Biochemist: The antibody covers a mostly helical face of an XRE family transcriptional regulator from Bacteria, rich in charged and polar side chains, plus a proline-rich tail. Such regulators typically bind DNA through a helix-turn-helix domain. Here are the sequences, numbered straight along each chain.
Target: MSVTVNNRFAVLLAEKRVKERRNISLQEVAKGTGISRQSLYAWENNDVHRFDDVIINALCQYFGIKPGELFEYIEDETPPPAKKKK
Starting antibody, heavy and light variable domains: VH: QVQLVQSGGGVVQPRRSLRLSCAASGFTIINYQMHWVRQAPGKGLEWVAVIMSYSGSQYYADSVKGRFTVSRDNSKNTLYLQMNSLRAEDTSVYYCAREGSYRPRGGRRRRFLATWGQGTLVTVSS VL: QPVLTQPPSASGSPGQRVTISCSGSSSNFASYAINWYQQLPGTAPKLLIYSNNKRPSGVPDRFSGSKSGTSASLAISGLQSEDEAVYYCAAYVSTPDQPIVFGGGTKLTVL

Structure prediction before any mutation:
């Protein structure tokens, strides 16, 4: 059994959009955190493999959370689903 | 079983609007990156747009940015593409597709378009 | 923006082996995982190969993929008439404005 650390950026952004009733863009998050739009995209897409504490601090400050709320520990994804023919 | 069923295409005049639908079954649409890919008659595949899993962030090809809007209605499990200010060059078969992924041990996540809808023809003619 | 280049056509006779190439600009191509899609006439594309060389369930083992530093290849052995289709290579690129790049497609004719 194997597990993976995932980040919760996409979830936190969705929650913030709901709370503030507006569609917060990655460009706005970049302005508010000092993190490049491309880095935020990698966070959103769960494509970050090395974690920089400067970025973690900025995200936690931006969302008003502690570092433990930025991450989750989940079981590894299953193999890709079989492609069904029509 | 995982399935994407498309609707909403047709013939439309330039500068008009059209909305495409892509109904999903066998999975919950919010959990997946959902894409639109188009193909002009006799031409290759062109990526158009994505709506991201959970966050709902939208990203667009430069050719459609500002004119097209991807969205989803999670209660209907349906993906949409709103196409405004249509141009002749938007004439294409439009496909919706669900992104699949996996992460090999010690490796980077690998992504692919695992499931495709049947396609919807949009013809923009003067 | 990266470009994936494929020959516009390929052909082979039943039972033969055919290969279809996919090449990209040299500096970034080595980092891409290449997917292949099959598009039969009048139908939607179907995932044929992912992550350079892996087959989804239901794809026969006579389809295989490989990749080297500047080129990827799709090989079809035991060619059959139903393999007549357009084949696209594709890659995910880590950019928000064009996360997927497709090759131009190769039309395979079975003689």
């Amino acid at each position: 059994m194997s597990v993976t650390v995932n980040n919760r950026f996409a979830v936190l952004l969705a929650e913030k959009r709901v709370k503030e009733r507006r569609n917060i863009s990655l460009q706005e998050v970049a302005k508010g955190t000092g993190i490049s739009r491309q880095s935020l995209y990698a966070w959103e897409n769960n494509d970050v493999h090395r974690f920089d504490d400067v970025i973690i601090n900025a995200l936690c400050q931006y969302f008003g959370i502690k570092p433990g709320e930025l991450f989750e520990y989940i079981e590894d994804e299953t193999p890709p689903p079989a492609k069904k023919k029509k | 079983q995982v399935q994407l069923v498309q609707s909403g295409g047709g013939v439309v005049q330039p500068r008009r609007s059209l909305r495409l639908s892509c109904a999903a079954s066998g999975f919950t649409i919010i959990n997946y990156q959902m894409h639109w890919v188009r193909q002009a008659p006799g031409k290759g595949l062109e990526w158009v747009a994505v709506i991201m899993s959970y966050s709902g962030s939208q990203y667009y090809a430069d050719s459609v940015k500002g004119r097209f809007t991807v969205s989803r209605d999670n209660s209907k499990n349906t993906l949409y593409l709103q196409m405004n200010s249509l141009r002749a060059e938007d004439t294409s078969v439009y496909y919706c597709a669900r992104e699949g992924s996996y992460r090999p041990r010690g490796g980077r996540r690998r992504r692919f378009l695992a499931t495709w809808g049947q396609g919807t023809l949009v013809t923009v003619s003067s | 923006q990266p470009v994936l280049t494929q020959p516009p056509s390929a052909s082979g006779s039943p039972g033969q082996r055919v290969t279809i190439s996919c090449s990209g600009s040299s500096s970034n191509f080595a980092s891409y995982a290449i997917n292949w899609y099959q598009q039969l006439p009048g139908t939607a594309p179907k995932l044929l190969i992912y992550s350079n060389n892996k087959r989804p369930s239901g794809v026969p083992d006579r389809f295989s993929g490989s990749k080297s530093g500047t080129s990827a290849s799709l090989a079809i052995s035991g060619l059959q008439s139903e393999d007549e289709a357009v084949y696209y290579c594709a890659a995910y690129v880590s950019t928000p404005d064009q996360p997927i790049v497709f090759g131009g497609g190769t039309k395979l004719t079975v003689l």
What holds the two together?

Structural biologist: In the model, the second heavy-chain loop (CDR-H2) lies over target Ala10, Arg17, Tyr41 and Glu44. The long CDR-H3 reaches Asn45 to His49 and the tail near Glu77 and Pro80, while the light chain's CDR-L3 meets Arg37, Gln38 and Tyr41. Every structure and every verdict on binding here is computed; none comes from an experiment.

Biochemist: The first mutation puts aspartate in place of heavy Tyr59, in CDR-H2. What happens?

Structural biologist: It is predicted to impair binding, so the parent stays as it is. Tyr59 packs on target Leu26 and Tyr41 and hydrogen-bonds to Glu44. With aspartate, the model settles on no reliable placement. A likely reason is that a small, negative side chain suits neither the greasy contact nor a neighbouring glutamate.

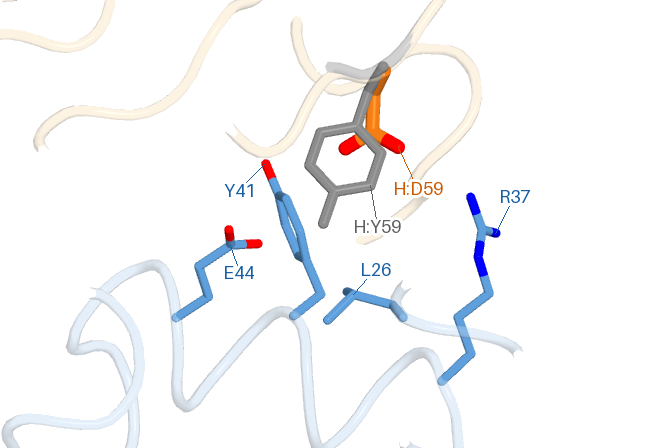
Heavy Tyr59 (gray) and the aspartate replacing it (orange), laid onto the earlier pose, with target Leu26, Arg37, Tyr41 and Glu44 in blue. Each close-up shows one of several predicted models, with close polar atoms joined by dashes; the text goes by what most predictions agree on, which may be fewer bonds.

Biochemist: Next is CDR-H3, with leucine in place of heavy Gly100. Does a larger side chain matter there?

Structural biologist: The mutation is predicted to be neutral, and the parent is kept. Gly100 has no lasting contact with the target, and leucine only grazes Glu77. Elsewhere, heavy Arg103 gains packing on His49 and heavy Arg109 a hydrogen bond to Asn6, while light Tyr50 loses its packing on Pro80. The gains and the loss may simply offset each other.

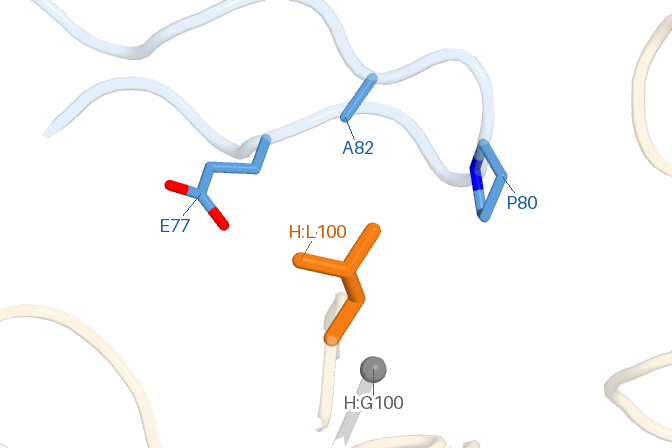
Leucine in place of heavy Gly100, with target Glu77, Pro80 and Ala82.

Biochemist: In CDR-L3, this round places glutamate in place of light Asp97. Same charge, longer side chain?

Structural biologist: Yes, and little changes: binding is predicted to be about the same, so the parent stands. Both acids form a salt bridge with target Arg37, which suggests that charge matters more than length here. Light Pro96 does lose its packing on Arg37, and light Tyr50 its packing on Pro80, while heavy Arg103 now packs on Thr4.

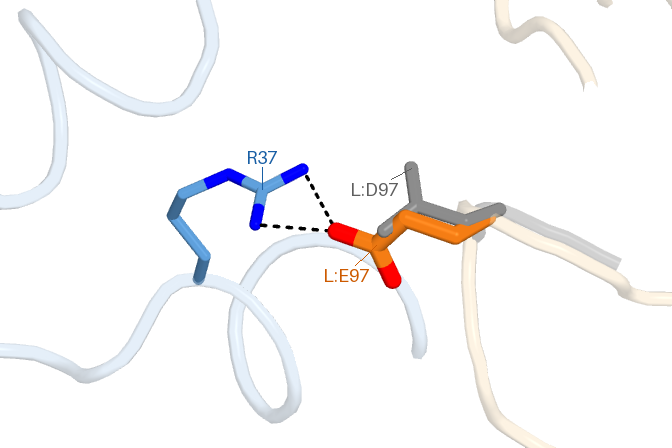
Glutamate in place of light Asp97, with target Arg37.

Biochemist: Back to CDR-H2, for arginine in place of heavy Tyr54.

Structural biologist: This mutation is predicted to stabilize the complex by a large margin, and it becomes the new parent. Tyr54 only skims Ala10, Val11 and Ala14. Arginine instead forms a salt bridge with target Glu72, and that pairing of opposite charges probably accounts for much of the gain. Heavy Tyr59 also picks up packing on Glu44, though heavy Arg111 gives up a hydrogen bond to Asn45.

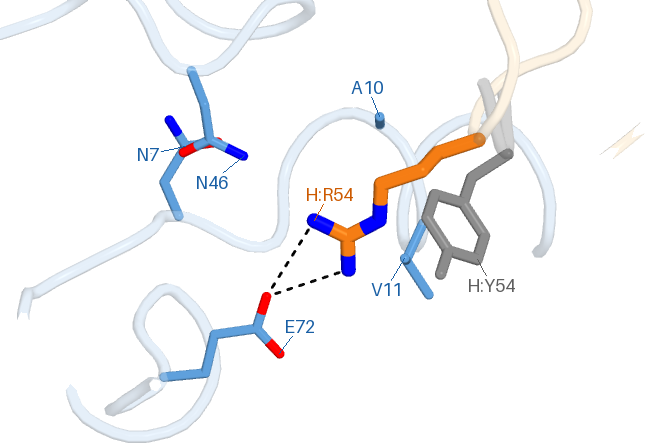
Arginine in place of heavy Tyr54, with target Asn7, Ala10, Val11, Asn46 and Glu72.

Biochemist: With that parent, glycine goes in place of heavy Arg103, in CDR-H3. What does the loop do without that side chain?

Structural biologist: The mutation is predicted to be strongly deleterious, and the parent is unchanged. Arg103 hydrogen-bonds to target Thr4 and packs against it; glycine merely brushes Glu77. The whole pose shifts, and heavy Arg111 loses its salt bridge with Asp47. Glycine has no side chain to replace the missing contacts, which may be why the loop fails to hold its place.

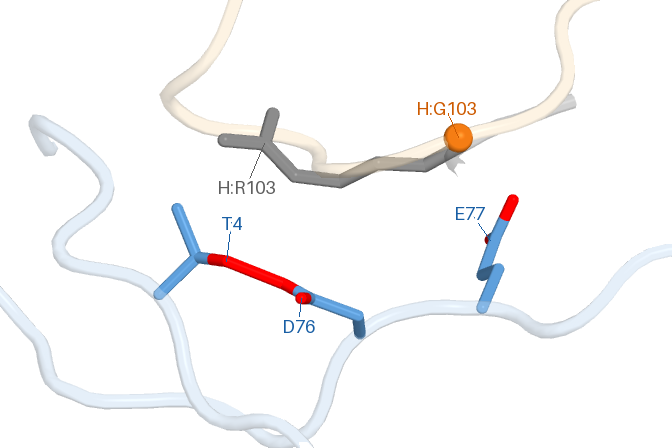
Glycine in place of heavy Arg103, with target Thr4, Asp76 and Glu77.

Biochemist: A subtler one follows in CDR-L3: serine in place of light Thr95, which removes one methyl group.

Structural biologist: It is predicted to improve binding, and it joins the parent. The contacts don't explain why. Threonine and serine both touch target Tyr41 only lightly, and the one listed change elsewhere is a loss, heavy Tyr102's packing on Pro81.

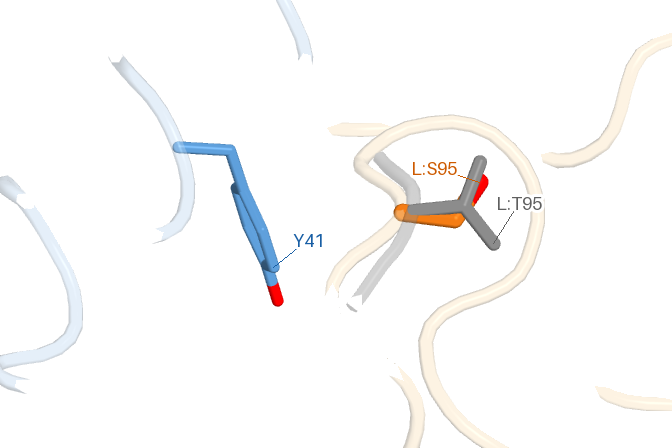
Serine in place of light Thr95, with target Tyr41.

Biochemist: This round carries two mutations: glutamate in place of heavy Tyr102, in CDR-H3, and glycine in place of light Ser95, in CDR-L3.

Structural biologist: Together they are predicted to destabilize the complex severely, so the parent remains. Neither old nor new residue at heavy 102 has a lasting target contact, and light 95 makes only glancing ones. The pose shifts, though, and heavy Arg111 loses its salt bridge with Asp47. Fresh hydrogen bonds from CDR-H3 arginines to Asn45 and Asn46 evidently don't compensate. The round can't say which mutation is responsible.

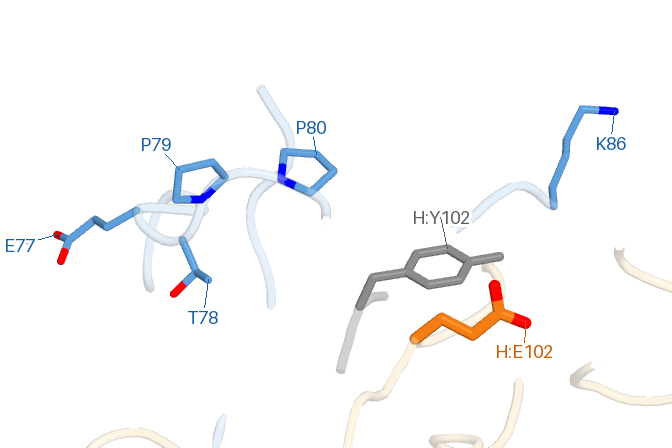
Glutamate in place of heavy Tyr102, with target Glu77, Thr78, Pro79, Pro80 and Lys86.

Biochemist: Another pair, both in CDR-L3: threonine in place of light Val93 and lysine in place of light Asp97.

Structural biologist: The pair is predicted to impair binding, and the parent holds. Asp97 had a salt bridge with target Arg37; lysine sets a second positive charge beside it, and the likely repulsion fits the result. Val93's slight touch on Tyr41 disappears as well, as does the hydrogen bond from light Ser94's backbone to Gln38. Since the two came together, the blame can't be divided with certainty.

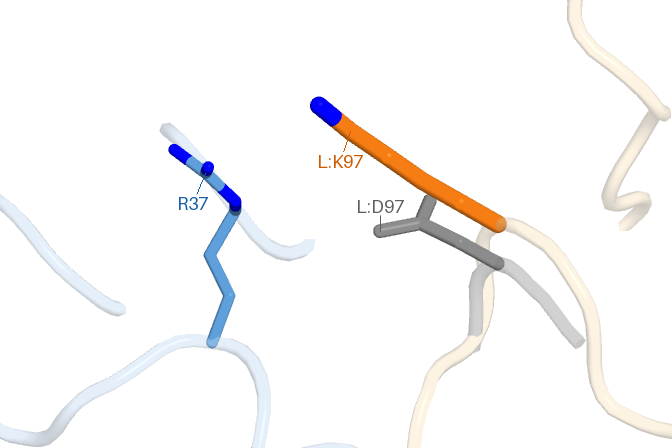
Lysine in place of light Asp97, with target Arg37.

Biochemist: Leucine returns at heavy Gly100, now alongside proline in place of heavy Glu99. Does the combination behave differently?

Structural biologist: The combination is predicted to be beneficial and becomes the new parent. Position 99 has no lasting target contact before or after, and Leu100 just touches Glu77 and Pro80. The clearer gains are nearby: heavy Ser101 now hydrogen-bonds to Glu77 through both backbone and side chain, and heavy Arg54 packs on Val11. Proline's stiffness may help to hold the loop. Leucine alone was neutral in an earlier parent, but proline was never tried alone, so the credit stays shared.

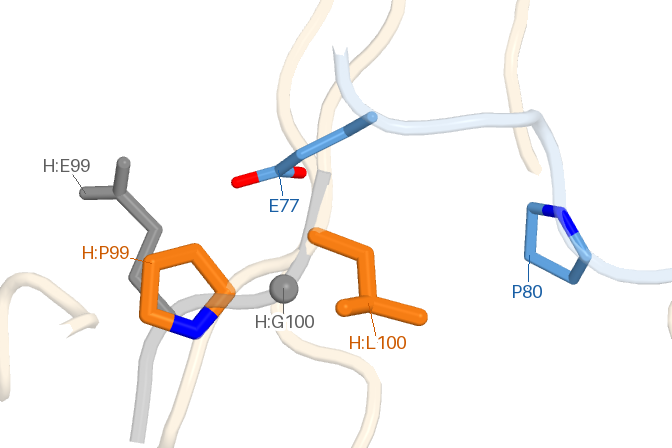
Leucine in place of heavy Gly100 and proline in place of heavy Glu99, with target Glu77 and Pro80.

Biochemist: Further along CDR-H3, histidine goes in place of heavy Arg109.

Structural biologist: That is predicted to impair binding, and the parent stays. Arg109 has a salt bridge with target Asp76 and a side-chain hydrogen bond to the backbone of Asn46. Histidine, shorter and less reliably charged, just touches Asn46 and Asp47. Heavy Ser101 also loses its backbone hydrogen bond to Glu77.

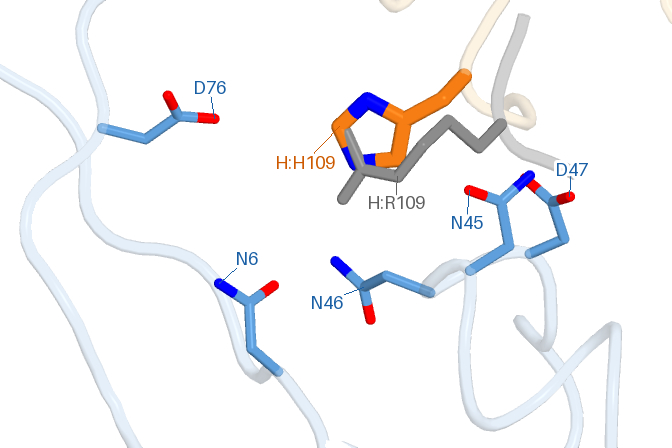
Histidine in place of heavy Arg109, with target Asn6, Asn45, Asn46, Asp47 and Asp76.

Biochemist: Two at once again: asparagine in place of heavy Ser57, in CDR-H2, and phenylalanine in place of light Tyr50, a framework residue.

Structural biologist: The double mutation is predicted to be highly deleterious, and the parent is retained. Asn57 keeps serine's hydrogen bonds to Arg17 and Glu44 and even packs on Glu44. Phe50, lacking tyrosine's hydroxyl, loses the hydrogen bond to the backbone of Pro80 and barely meets that proline. Heavy Arg103 also loses its hydrogen bonds to Asn46. The contacts cast more suspicion on position 50, but nothing here separates the two.

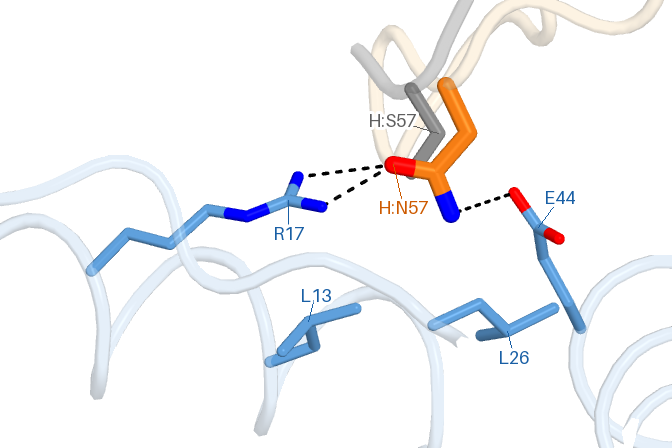
Asparagine in place of heavy Ser57, with target Leu13, Arg17, Leu26 and Glu44.

Biochemist: Now leucine in place of heavy Arg54. Could a greasy side chain do the job, with Ala10 and Val11 so close?

Structural biologist: Not as well: it is predicted to destabilize the complex, and the parent keeps its arginine. Leucine does pack on both Ala10 and Val11, but the salt bridge with Glu72 is gone. The added greasy contact apparently doesn't repay the lost charge pairing.

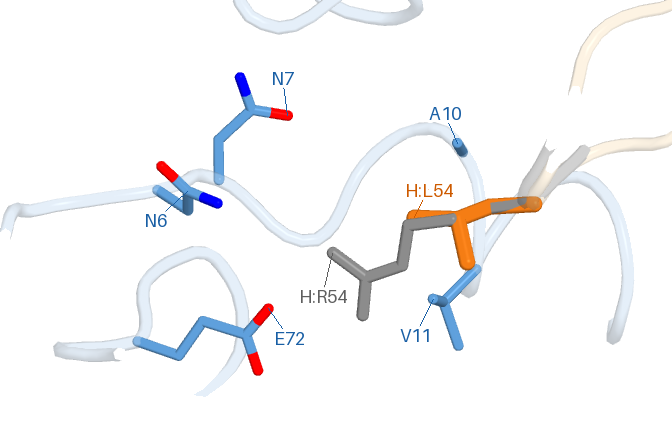
Leucine in place of heavy Arg54, with target Asn6, Asn7, Ala10, Val11 and Glu72.

Biochemist: Heavy Arg109 comes up again, this time with threonine in its place.

Structural biologist: Binding is predicted to be worse, so the parent is unchanged. Threonine finds new hydrogen bonds to target His49, through backbone and side chain, yet it can't replace the salt bridge with Asp76. Heavy Ser101 loses both hydrogen bonds to Glu77. As with histidine, the missing positive charge is the probable cause.

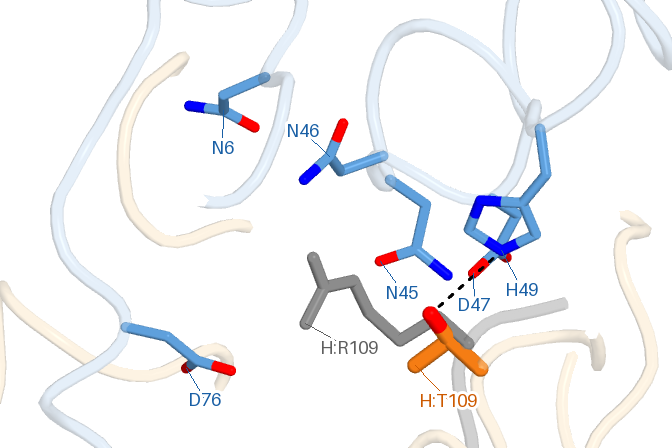
Threonine in place of heavy Arg109, with target Asn6, Asn45, Asn46, Asp47, His49 and Asp76.

Biochemist: And tyrosine in place of heavy Arg54, restoring the original residue in the newer parent?

Structural biologist: That is predicted to impair binding greatly, and the parent stands. Tyr54 has no lasting target contact here, so both the salt bridge with Glu72 and the packing on Val11 vanish. Heavy Arg103 also drops its hydrogen bonds to Asn46. An uncharged ring seems a poor partner for Glu72, in keeping with the gain when arginine first arrived.

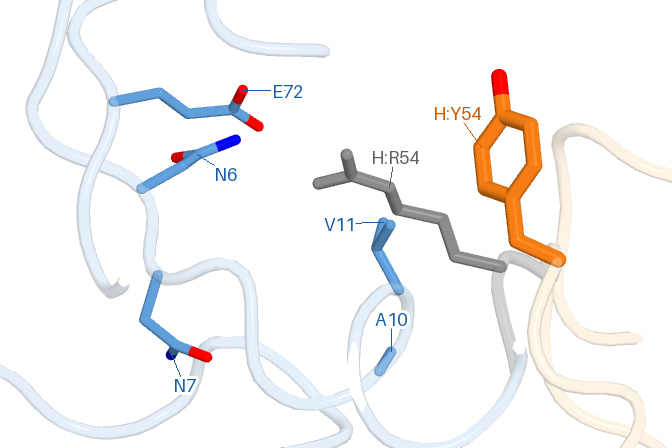
Tyrosine in place of heavy Arg54, with target Asn6, Asn7, Ala10, Val11 and Glu72.

Biochemist: In CDR-H1, phenylalanine in place of heavy Tyr32 removes just a hydroxyl.

Structural biologist: The mutation is predicted to be neutral, and the parent is kept. Tyr32 only grazes target Glu77, and phenylalanine makes no lasting contact, so there was probably little to lose.

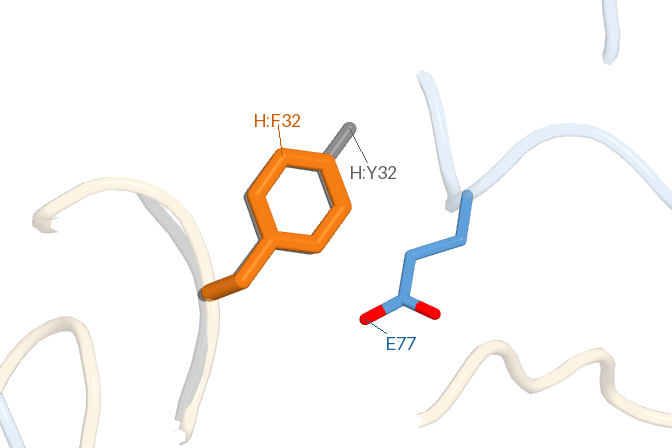
Phenylalanine in place of heavy Tyr32, with target Glu77.

Biochemist: What about glycine in place of light Pro96, in CDR-L3?

Structural biologist: It is predicted to be severely deleterious, leaving the parent as it was. Pro96 packs on target Arg37 and Tyr41, whereas glycine lightly touches Gln38 and Tyr41. Glycine offers less surface and a more flexible backbone, which probably weakens this edge. Heavy Arg103 loses its hydrogen bonds to Asn46 too.

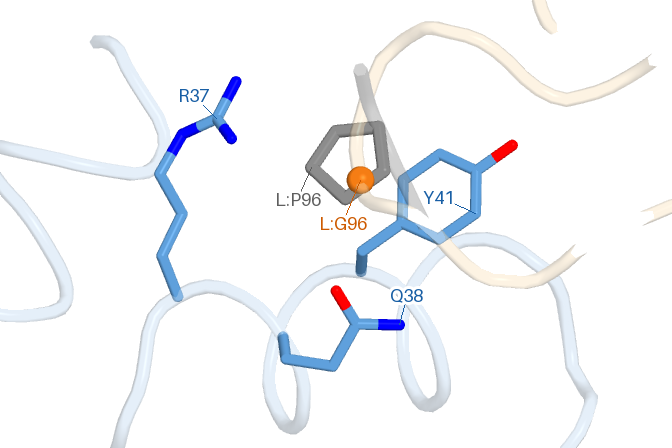
Glycine in place of light Pro96, with target Arg37, Gln38 and Tyr41.

Biochemist: Then alanine in place of heavy Ser55, in CDR-H2.

Structural biologist: A large loss of binding is predicted, and the parent is not replaced. Ser55 packs on Ala10 and Glu44, hydrogen-bonds to Glu44, and reaches Arg17 through its backbone. Alanine has no hydroxyl and packs on Ala14 instead. The salt bridge between heavy Arg54 and Glu72 also breaks, so the damage seems to spread along the loop.

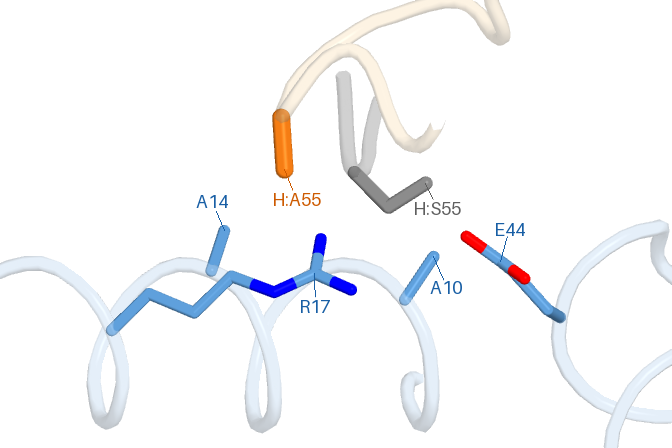
Alanine in place of heavy Ser55, with target Ala10, Ala14, Arg17 and Glu44.

Biochemist: So which design stands at the end?

Structural biologist: The best is the parent carrying heavy Tyr54Arg, Glu99Pro and Gly100Leu with light Thr95Ser. It is predicted to bind far better than the start.
Best design, heavy and light variable domains: VH: QVQLVQSGGGVVQPRRSLRLSCAASGFTIINYQMHWVRQAPGKGLEWVAVIMSRSGSQYYADSVKGRFTVSRDNSKNTLYLQMNSLRAEDTSVYYCARPLSYRPRGGRRRRFLATWGQGTLVTVSS VL: QPVLTQPPSASGSPGQRVTISCSGSSSNFASYAINWYQQLPGTAPKLLIYSNNKRPSGVPDRFSGSKSGTSASLAISGLQSEDEAVYYCAAYVSSPDQPIVFGGGTKLTVL

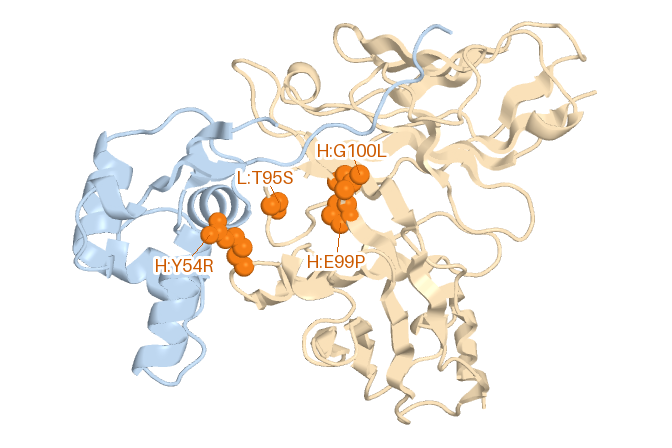
The whole complex, target pale blue and binder pale orange, with side chains that differ from the start as orange spheres.

Biochemist: What does this target want from a binder?

Structural biologist: The predictions favor positive charge facing its acidic patches. Heavy 54 wants arginine for Glu72; leucine and tyrosine both fall short. Heavy 109 wants arginine for Asp76, and heavy 103 favors arginine over glycine. Facing Arg37, light 97 suits either acid, while lysine looks unwise, though it was tried only with a second mutation.

CDR-H2 also needs its small polar Ser55, and at heavy 59 tyrosine is favored over aspartate. Light 96 favors proline's compact packing over glycine. Heavy 32 tolerates losing its hydroxyl. Serine at light 95 helps for reasons the contacts don't show, and the benefit at heavy 99 and 100 belongs to the pair. It seems prudent to keep heavy Tyr102, heavy Ser57 and light Tyr50, though only paired mutations speak to them. Above all, avoid giving up a salt bridge for a few greasy contacts or neutral hydrogen bonds.